# Designing a minibinder against an RNase H type-1 domain-containing protein from Triticeae

Target sequence: MPSSAVPIAPPEKENTPLSWPAPDPGYVALTVDGSFQGTDSSAAAGMVLRDHQGQIIFAAYRVLFHCNDALEAELHALMQGMALAIQHSVLPVVVQSDSYEALASLSSDALSRSAYGHLVLEIKELMSNREFEPLKICRSQNRVAD

Starting binder: QEEGIFIVVPLSGDDSGYEEYAERLLEAYDEAKERLIRRYGPDHPEVRRLKRFIRRLLRYLRRRRRR

Folding the sequences together gives this model.
């Protein structure tokens, strides 16, 4: 049952996904962004948790060691951000990422037998503690009127 | 825990205003930046990525205050 085009909980009327759309009341939103630099294998994870009014509950940035590619960096950002979200809120979490493949790890076994299996297992374990709902956001690389 | 560099702004989003949040972010940024520079040197892409991350947060906070 691939979700090749499943518009999972997309911001319907907000056709132009802002960098960080706020969640509905009763939810918090975790926005993650993993980065990877192939020249020296440096990687980092940016993570922000916000309430339904858009107020920041926490923001975190972490350098990732032993990261091999961009997908792995995004999965680390998901895993670590989800763990922090559990520590900072009791509400269900909308997980926002511009990586469709990484978000698939929340709803399927697509990556369970890959080289990323250990990260997926950690993510699944975190999901037993809290409701996490994936939301794909645009990679607004052109955006940002600055 | 202390792997890498870690910025956490513990908030309730209540009575604290934009200025208090921005101050906390800038303090955490300065500390994290010094750690990155010691580890990678001042011109490493990760120093620029951290700066960009903080800039986006400050811009986000500023826009919300204008509403």
């Amino acid at each position: 049952m691939p979700s090749s085009a499943v518009p999972i909980a997309p911001p319907e009327k907000e056709n132009t996904p802002l960098s960080w759309p706020a969640p509905d009341p009763g939810y918090v939103a975790l926005t993650v962004d993993g980065s990877f630099q192939g020249t020296d294998s440096s990687a980092a994870a940016g993570m922000v948790l916000r309430d339904h009014q858009g107020q920041i509950i926490f923001a975190a940035y972490r350098v990732l060691f032993h990261c091999n590619d961009a997908l792995e960096a995004e999965l680390h950002a998901l895993m670590q951000g989800m763990a922090l979200a559990i520590q900072h809120s009791v509400l269900p979490v909308v997980v926002q990422s511009d990586s469709y493949e990484a978000l698939a790890s929340l709803s399927s076994d697509a990556l369970s037998r890959s080289a990323y299996g250990h990260l997926v297992l950690e993510i699944k374990e975190l999901m037993s503690n809290r409701e996490f709902e994936p939301l794909k956001i645009c990679r607004s690389q052109n955006r940002v009127a600055d | 825990q202390e792997e890498g560099i870690f910025i956490v702004v513990p908030l309730s989003g209540d009575d604290s205003g934009y200025e208090e949040y921005a101050e906390r972010l800038l303090e955490a940024y300065d500390e994290a930046k010094e750690r990155l520079i010691r580890r990678y040197g001042p011109d490493h892409p990760e120093v620029r990525r951290l700066k960009r991350f903080i800039r986006r947060l400050l811009r986000y906070l500023r826009r919300r205050r204008r509403r």

All structures and outcomes here are computed predictions, with no experimental confirmation.

## Step 1: V9L and Y21F

What do V9L in the binder's strand and Y21F in its first helix do?

Prediction: Binding is essentially unchanged, so the starting design remains the reference, the best design so far. Old and new side chains alike only graze the target, which may explain the tolerance.

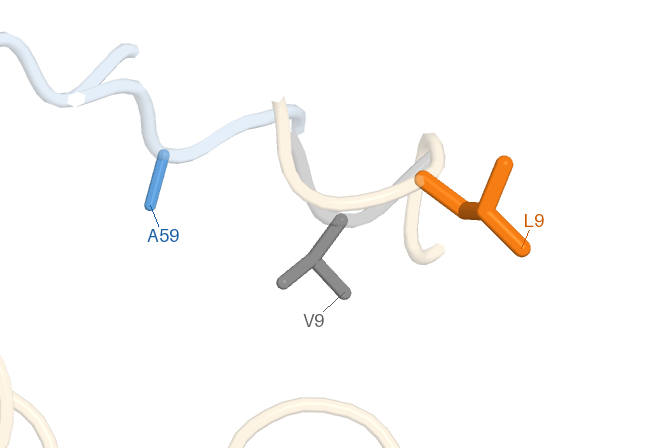
V9L beside target Ala59, with the old side chain gray, the new orange and target residues blue. The close-ups each come from a single predicted structure, whose polar contacts are dashed; the text counts only contacts that most of the models share.

## Step 2: R56E and L61F

How do R56E and L61F, both in the second helix, affect binding?

Prediction: Binding is reduced, and neither is kept. Binder Leu61 rests against target Ile56, a contact the bulkier phenylalanine fails to hold. The charge reversal at binder position 56 trades one faint contact for another.

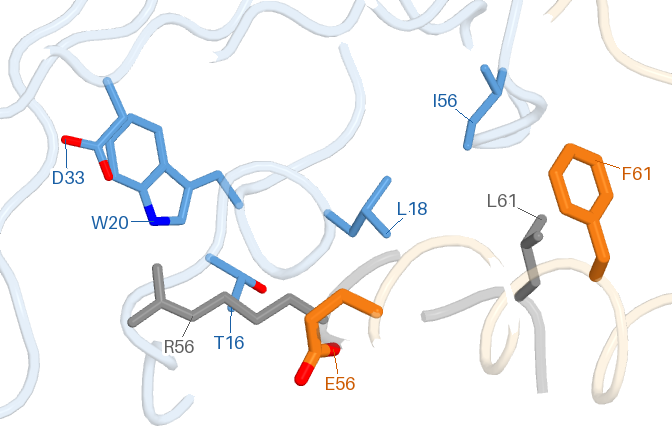
R56E and L61F with target Leu18, Trp20, Asp33 and Ile56.

## Step 3: F53M and R64F

What follows from F53M and R64F in the second helix?

Prediction: The pair greatly destabilizes the complex and is dropped. In the reference, binder Phe53 covers target Gly46, Val48, Ala60 and Tyr61, while binder Arg64 hydrogen-bonds to the backbone of target Gln53 and Gly54. The variant cannot be placed reliably, and either loss could be responsible.

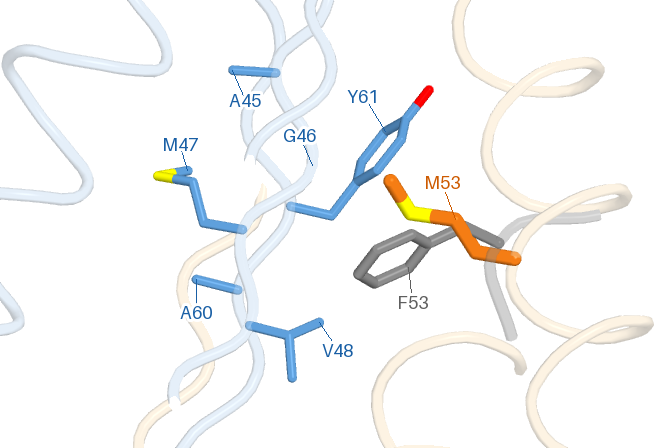
F53M laid onto the reference pose, near target Gly46, Val48, Ala60 and Tyr61.

## Step 4: E3I and Y60F

What about E3I near the N-terminus with Y60F in the second helix?

Prediction: Binding weakens sharply, and both are discarded. Without its hydroxyl, binder residue 60 still meets target Trp20 and Ile56 but loses Arg50 and the hydrogen bond to the Gly54 backbone. That is a plausible cause, since binder Ile3 only brushes the target.

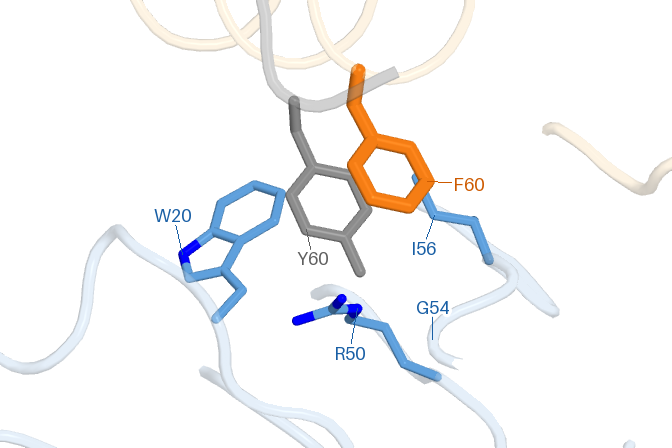
Y60F with target Trp20, Arg50, Gly54 and Ile56.

## Step 5: E2R and S12G

How does the binder respond to two loop substitutions, E2R and S12G?

Prediction: Binding is improved, and this becomes the reference. Binder Arg2 only skims target Arg62, and Gly12 makes no lasting contact, so neither directly explains the gain. Elsewhere, binder Ile7, Val8 and Leu11 gain contacts with target Tyr61, Leu84 and Gln55, respectively, suggesting a better-seated strand.

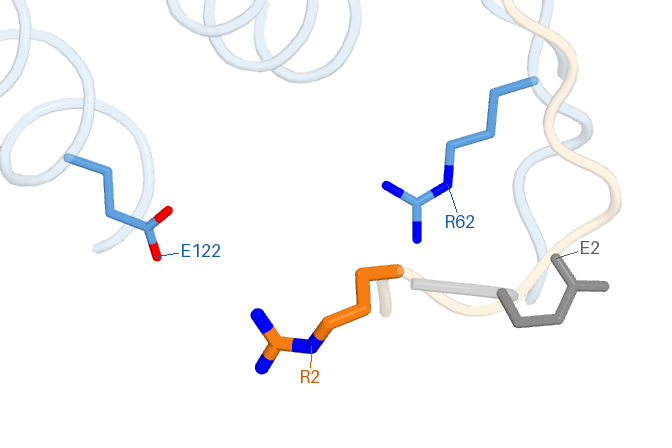
E2R near target Arg62 and Glu122, with the old binder laid onto the new pose.

## Step 6: L25A and R52K

What happens with L25A in the first helix and R52K in the second?

Prediction: The complex is destabilized, and the reference stands. Binder Arg52 lies against target Asp146, but lysine loses that contact despite its matching charge. Binder Ala25 gives up leucine's light touch on target Ala59, and the whole pose shifts.

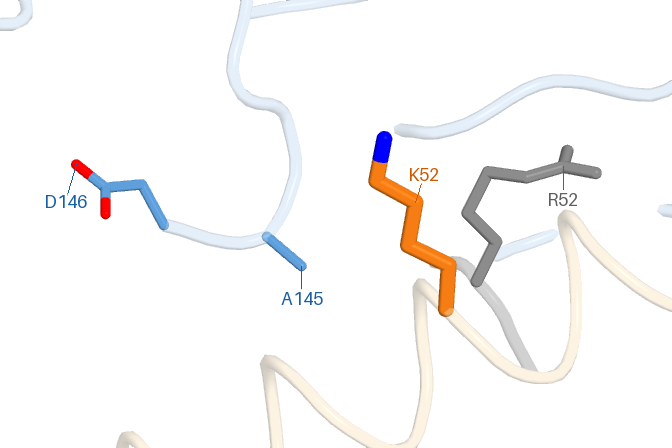
R52K beside target Ala145 and Asp146.

## Step 7: R2H and P10Y

What comes of R2H near the N-terminus and P10Y in the strand?

Prediction: Binding is reduced, so neither is retained. Binder His2 gains a hydrogen bond to target Arg62, and Tyr10 adds one to target His88 while reaching Phe58. However, neighbouring Leu11 trades its packing against target Gln55 and Ile57 for Ile56, hinting that the strand's fit is disturbed.

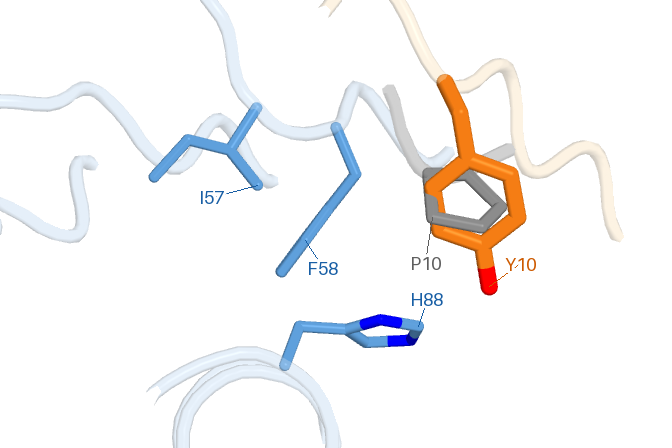
P10Y with target Ile57, Phe58 and His88.

## Step 8: P10A and R49L

How does P10A fare alongside R49L in the second helix?

Prediction: Binding weakens greatly, and both are dropped. Binder Ala10 largely loses proline's contact with target His88. Binder Leu49 cannot make arginine's hydrogen bond to target Ser42 and instead lies against Ser35, Gln37, Ala43 and Ala44, a partly polar patch that may suit it poorly.

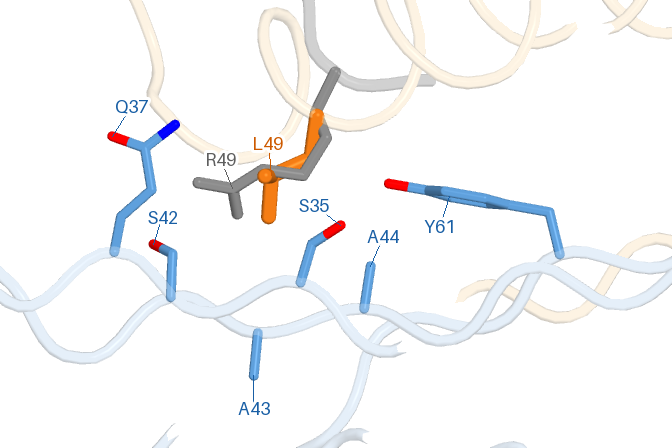
R49L among target Ser35, Gln37, Ser42, Ala43 and Ala44.

## Step 9: Q1S and F53V

What is the effect of Q1S at the N-terminus with F53V?

Prediction: The complex is strongly destabilized, and the pair is rejected. No dependable pose emerges. Binder Gln1 has only glancing contacts, so the likelier cause is that valine cannot fill the space Phe53 occupies over target Gly46, Ala60 and Tyr61.

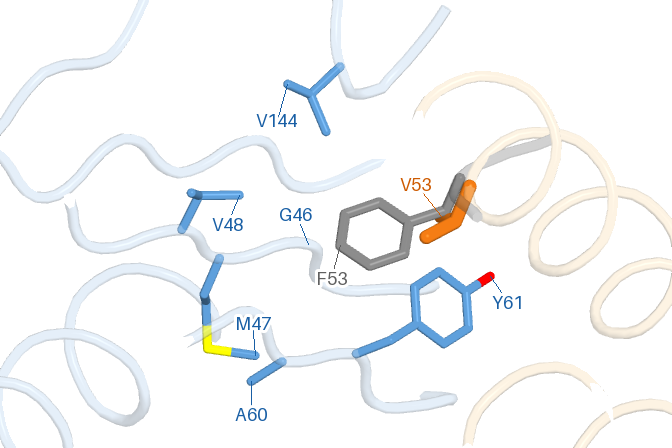
F53V laid onto the reference pose, near target Gly46, Ala60 and Tyr61.

## Step 10: V9L and L11M

What does V9L do when paired with L11M, just past the strand?

Prediction: The pair weakens binding and is set aside. Backbone hydrogen bonds to target Ala59 and Ile57 survive, but binder residue 11 trades target Gln55 for Ile56, and binder Ile7 loses its packing against target Tyr61. V9L appeared tolerated in step 1, which tentatively implicates methionine.

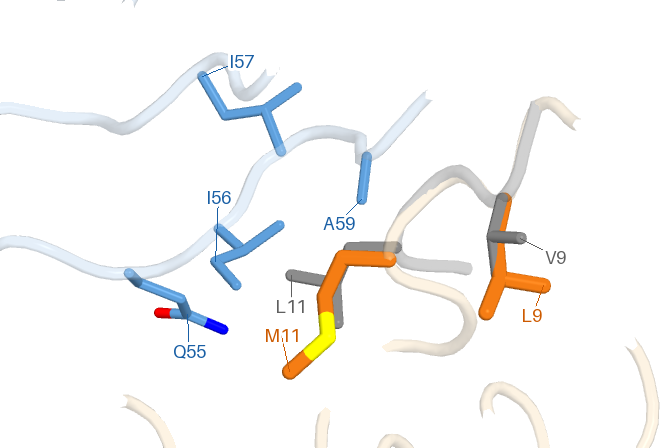
L11M and V9L with target Gln55, Ile56, Ile57 and Ala59.

## Step 11: V9W and F53L

What happens when V9W accompanies F53L?

Prediction: Binding is greatly reduced, and neither is kept. The binder's placement is again uncertain. Tryptophan may crowd the strand where it pairs with target Ala59, but every variant lacking binder Phe53 loses its pose, suggesting that the flat ring matters beyond hydrophobicity alone.

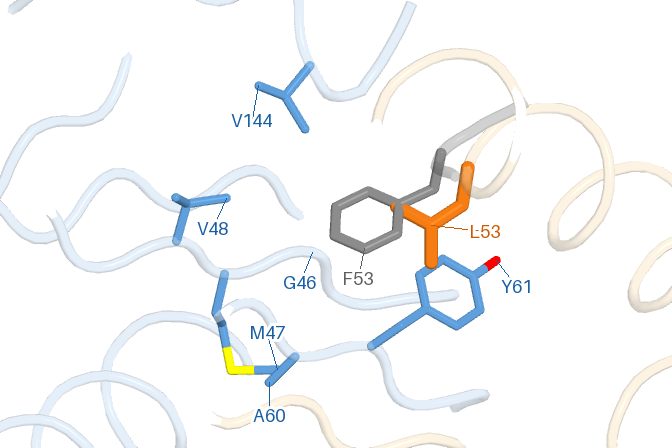
F53L laid onto the reference pose, near target Gly46, Ala60 and Tyr61.

## Step 12: V8Q and L61I

How do V8Q in the strand and L61I in the second helix affect the complex?

Prediction: They destabilize it markedly and are discarded. Binder Gln8 swaps valine's nonpolar contact with target Leu84 for a hydrogen bond to His88, while binder Ile61 nearly loses target Ile56. The new bond apparently cannot repay the lost hydrophobic packing.

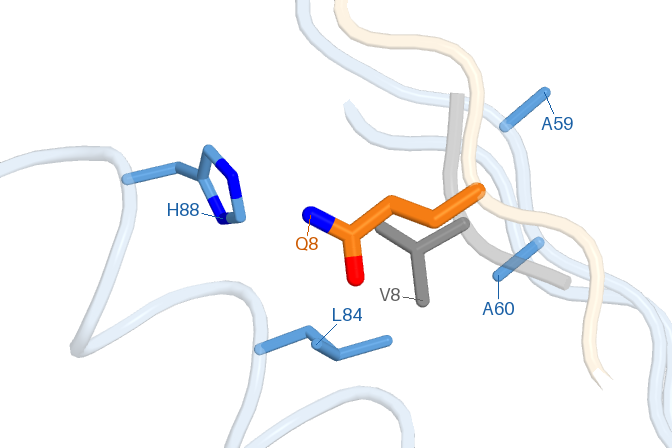
V8Q with target Ala59, Ala60, Leu84 and His88.

## Step 13: E46Q and L57V

What results from E46Q and L57V in the second helix?

Prediction: Binding strengthens greatly, making this the new reference. Binder Gln46 hydrogen-bonds to target Ser42, whereas glutamate bonded to the Ala43 backbone. Removing the charge may ease the approach to target Asp40, which regains a hydrogen bond with binder His44. The smaller Val57 keeps target Ala59 but releases Trp20. Neither substitution can be credited alone.

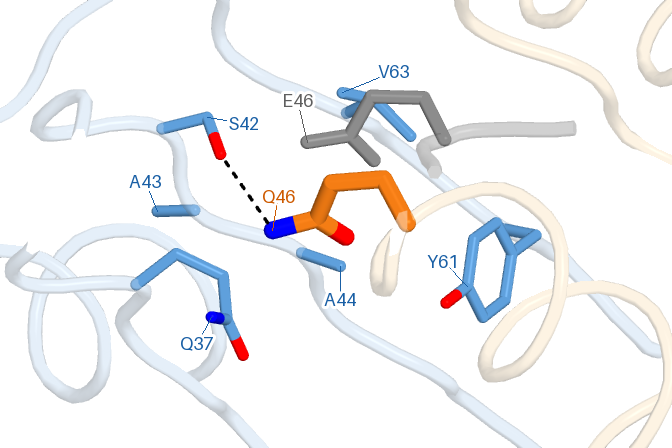
E46Q with target Gln37, Ser42, Ala43 and Tyr61.

## Step 14: R39Q and R59A

What do R39Q in the first helix and R59A in the second bring?

Prediction: Binding is reduced, and the reference stays. Binder Gln39 still leans on target Phe65. Binder Ala59, however, loses arginine's hydrogen bond to the target Val144 backbone and its contact with Asp146, the more likely cost.

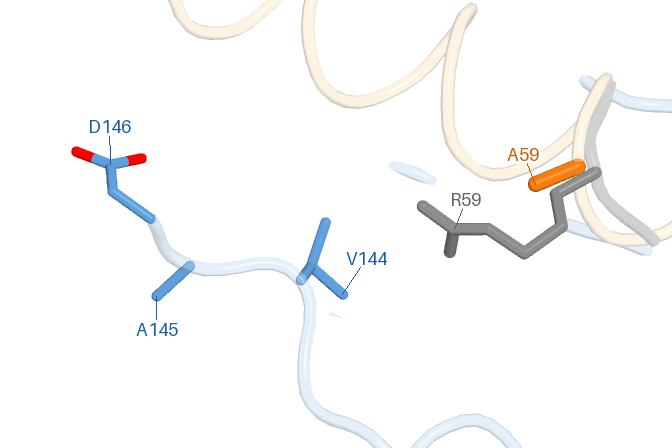
R59A beside target Val144, Ala145 and Asp146.

## Step 15: Q1N and Y40Q

How does Q1N combine with Y40Q in the first helix?

Prediction: Together they weaken binding substantially and are dropped. Binder residue 1 stays off the target. Binder Gln40 retains target Phe65 and adds hydrogen bonds to Asp40 and Ser42, but the backbone bond from binder Glu3 to Phe65 disappears. The tyrosine ring may better support this end of the interface.

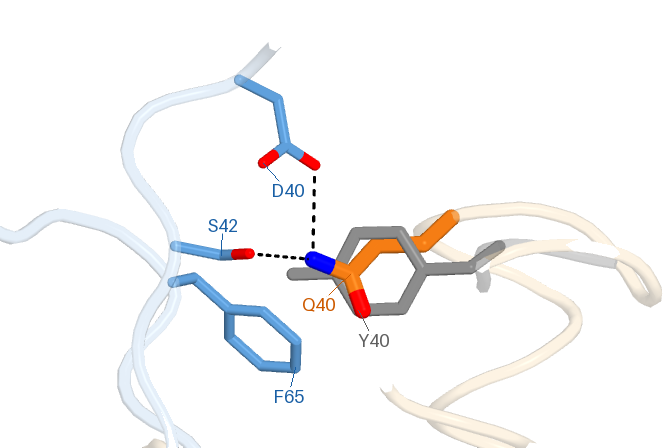
Y40Q with target Asp40, Ser42 and Phe65.

## Step 16: Y60Q and R63A

What follows from Y60Q and R63A in the second helix?

Prediction: The complex is greatly destabilized, and neither is kept. Binder Arg63 has only fleeting contacts to lose. Binder Gln60, like phenylalanine in step 4, keeps target Trp20 and Ile56 but loses Arg50 and Gly54, suggesting that both ring and hydroxyl matter.

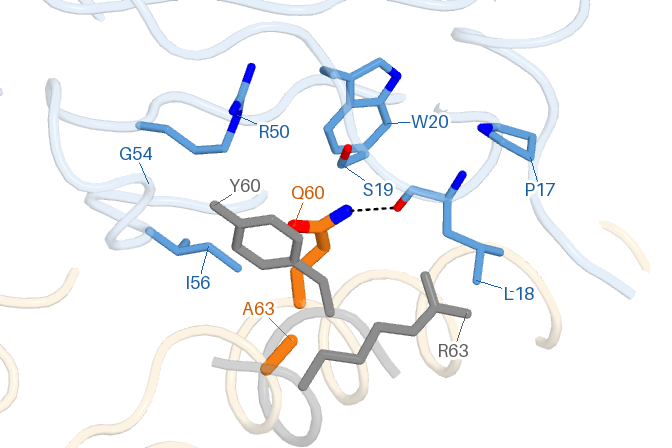
Y60Q and R63A with target Pro17, Trp20, Arg50, Gly54 and Ile56.

## The resulting design

The best design comes from step 13 and carries E2R, S12G, E46Q and L57V. It has a confidently modelled interface and is predicted to bind far more strongly than the start.

Final binder: QREGIFIVVPLGGDDSGYEEYAERLLEAYDEAKERLIRRYGPDHPQVRRLKRFIRRVLRYLRRRRRR

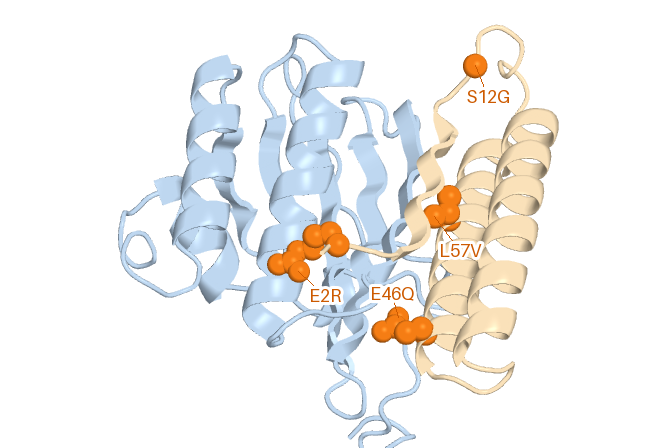
The final complex, with the target pale blue, the binder pale orange and substituted side chains as orange spheres.

## What this target wants

The predictions favor a binder strand that pairs its backbone with target Ile57, Ala59, Tyr61, Val63 and Phe65. Along it, they favor nonpolar Val8 against target Leu84, Pro10 near target His88, and Leu11 against target Gln55 and Ile57.

On the binder's second helix, they favor aromatic Phe53 over target Gly46 and Ala60, Tyr60 bonding to target Gly54, and Leu61 against target Ile56. Neutral Gln46 beside target Ser42 and compact Val57 at target Ala59 are favored as a pair. Binder Arg49, Arg52 and Arg59 appear to suit the polar rim, and Tyr40 the area around target Phe65.

Because substitutions come in pairs, individual roles remain inferences. The predictions argue against replacing the aromatic anchors, shortening those arginines, or giving up nonpolar packing for extra hydrogen bonds.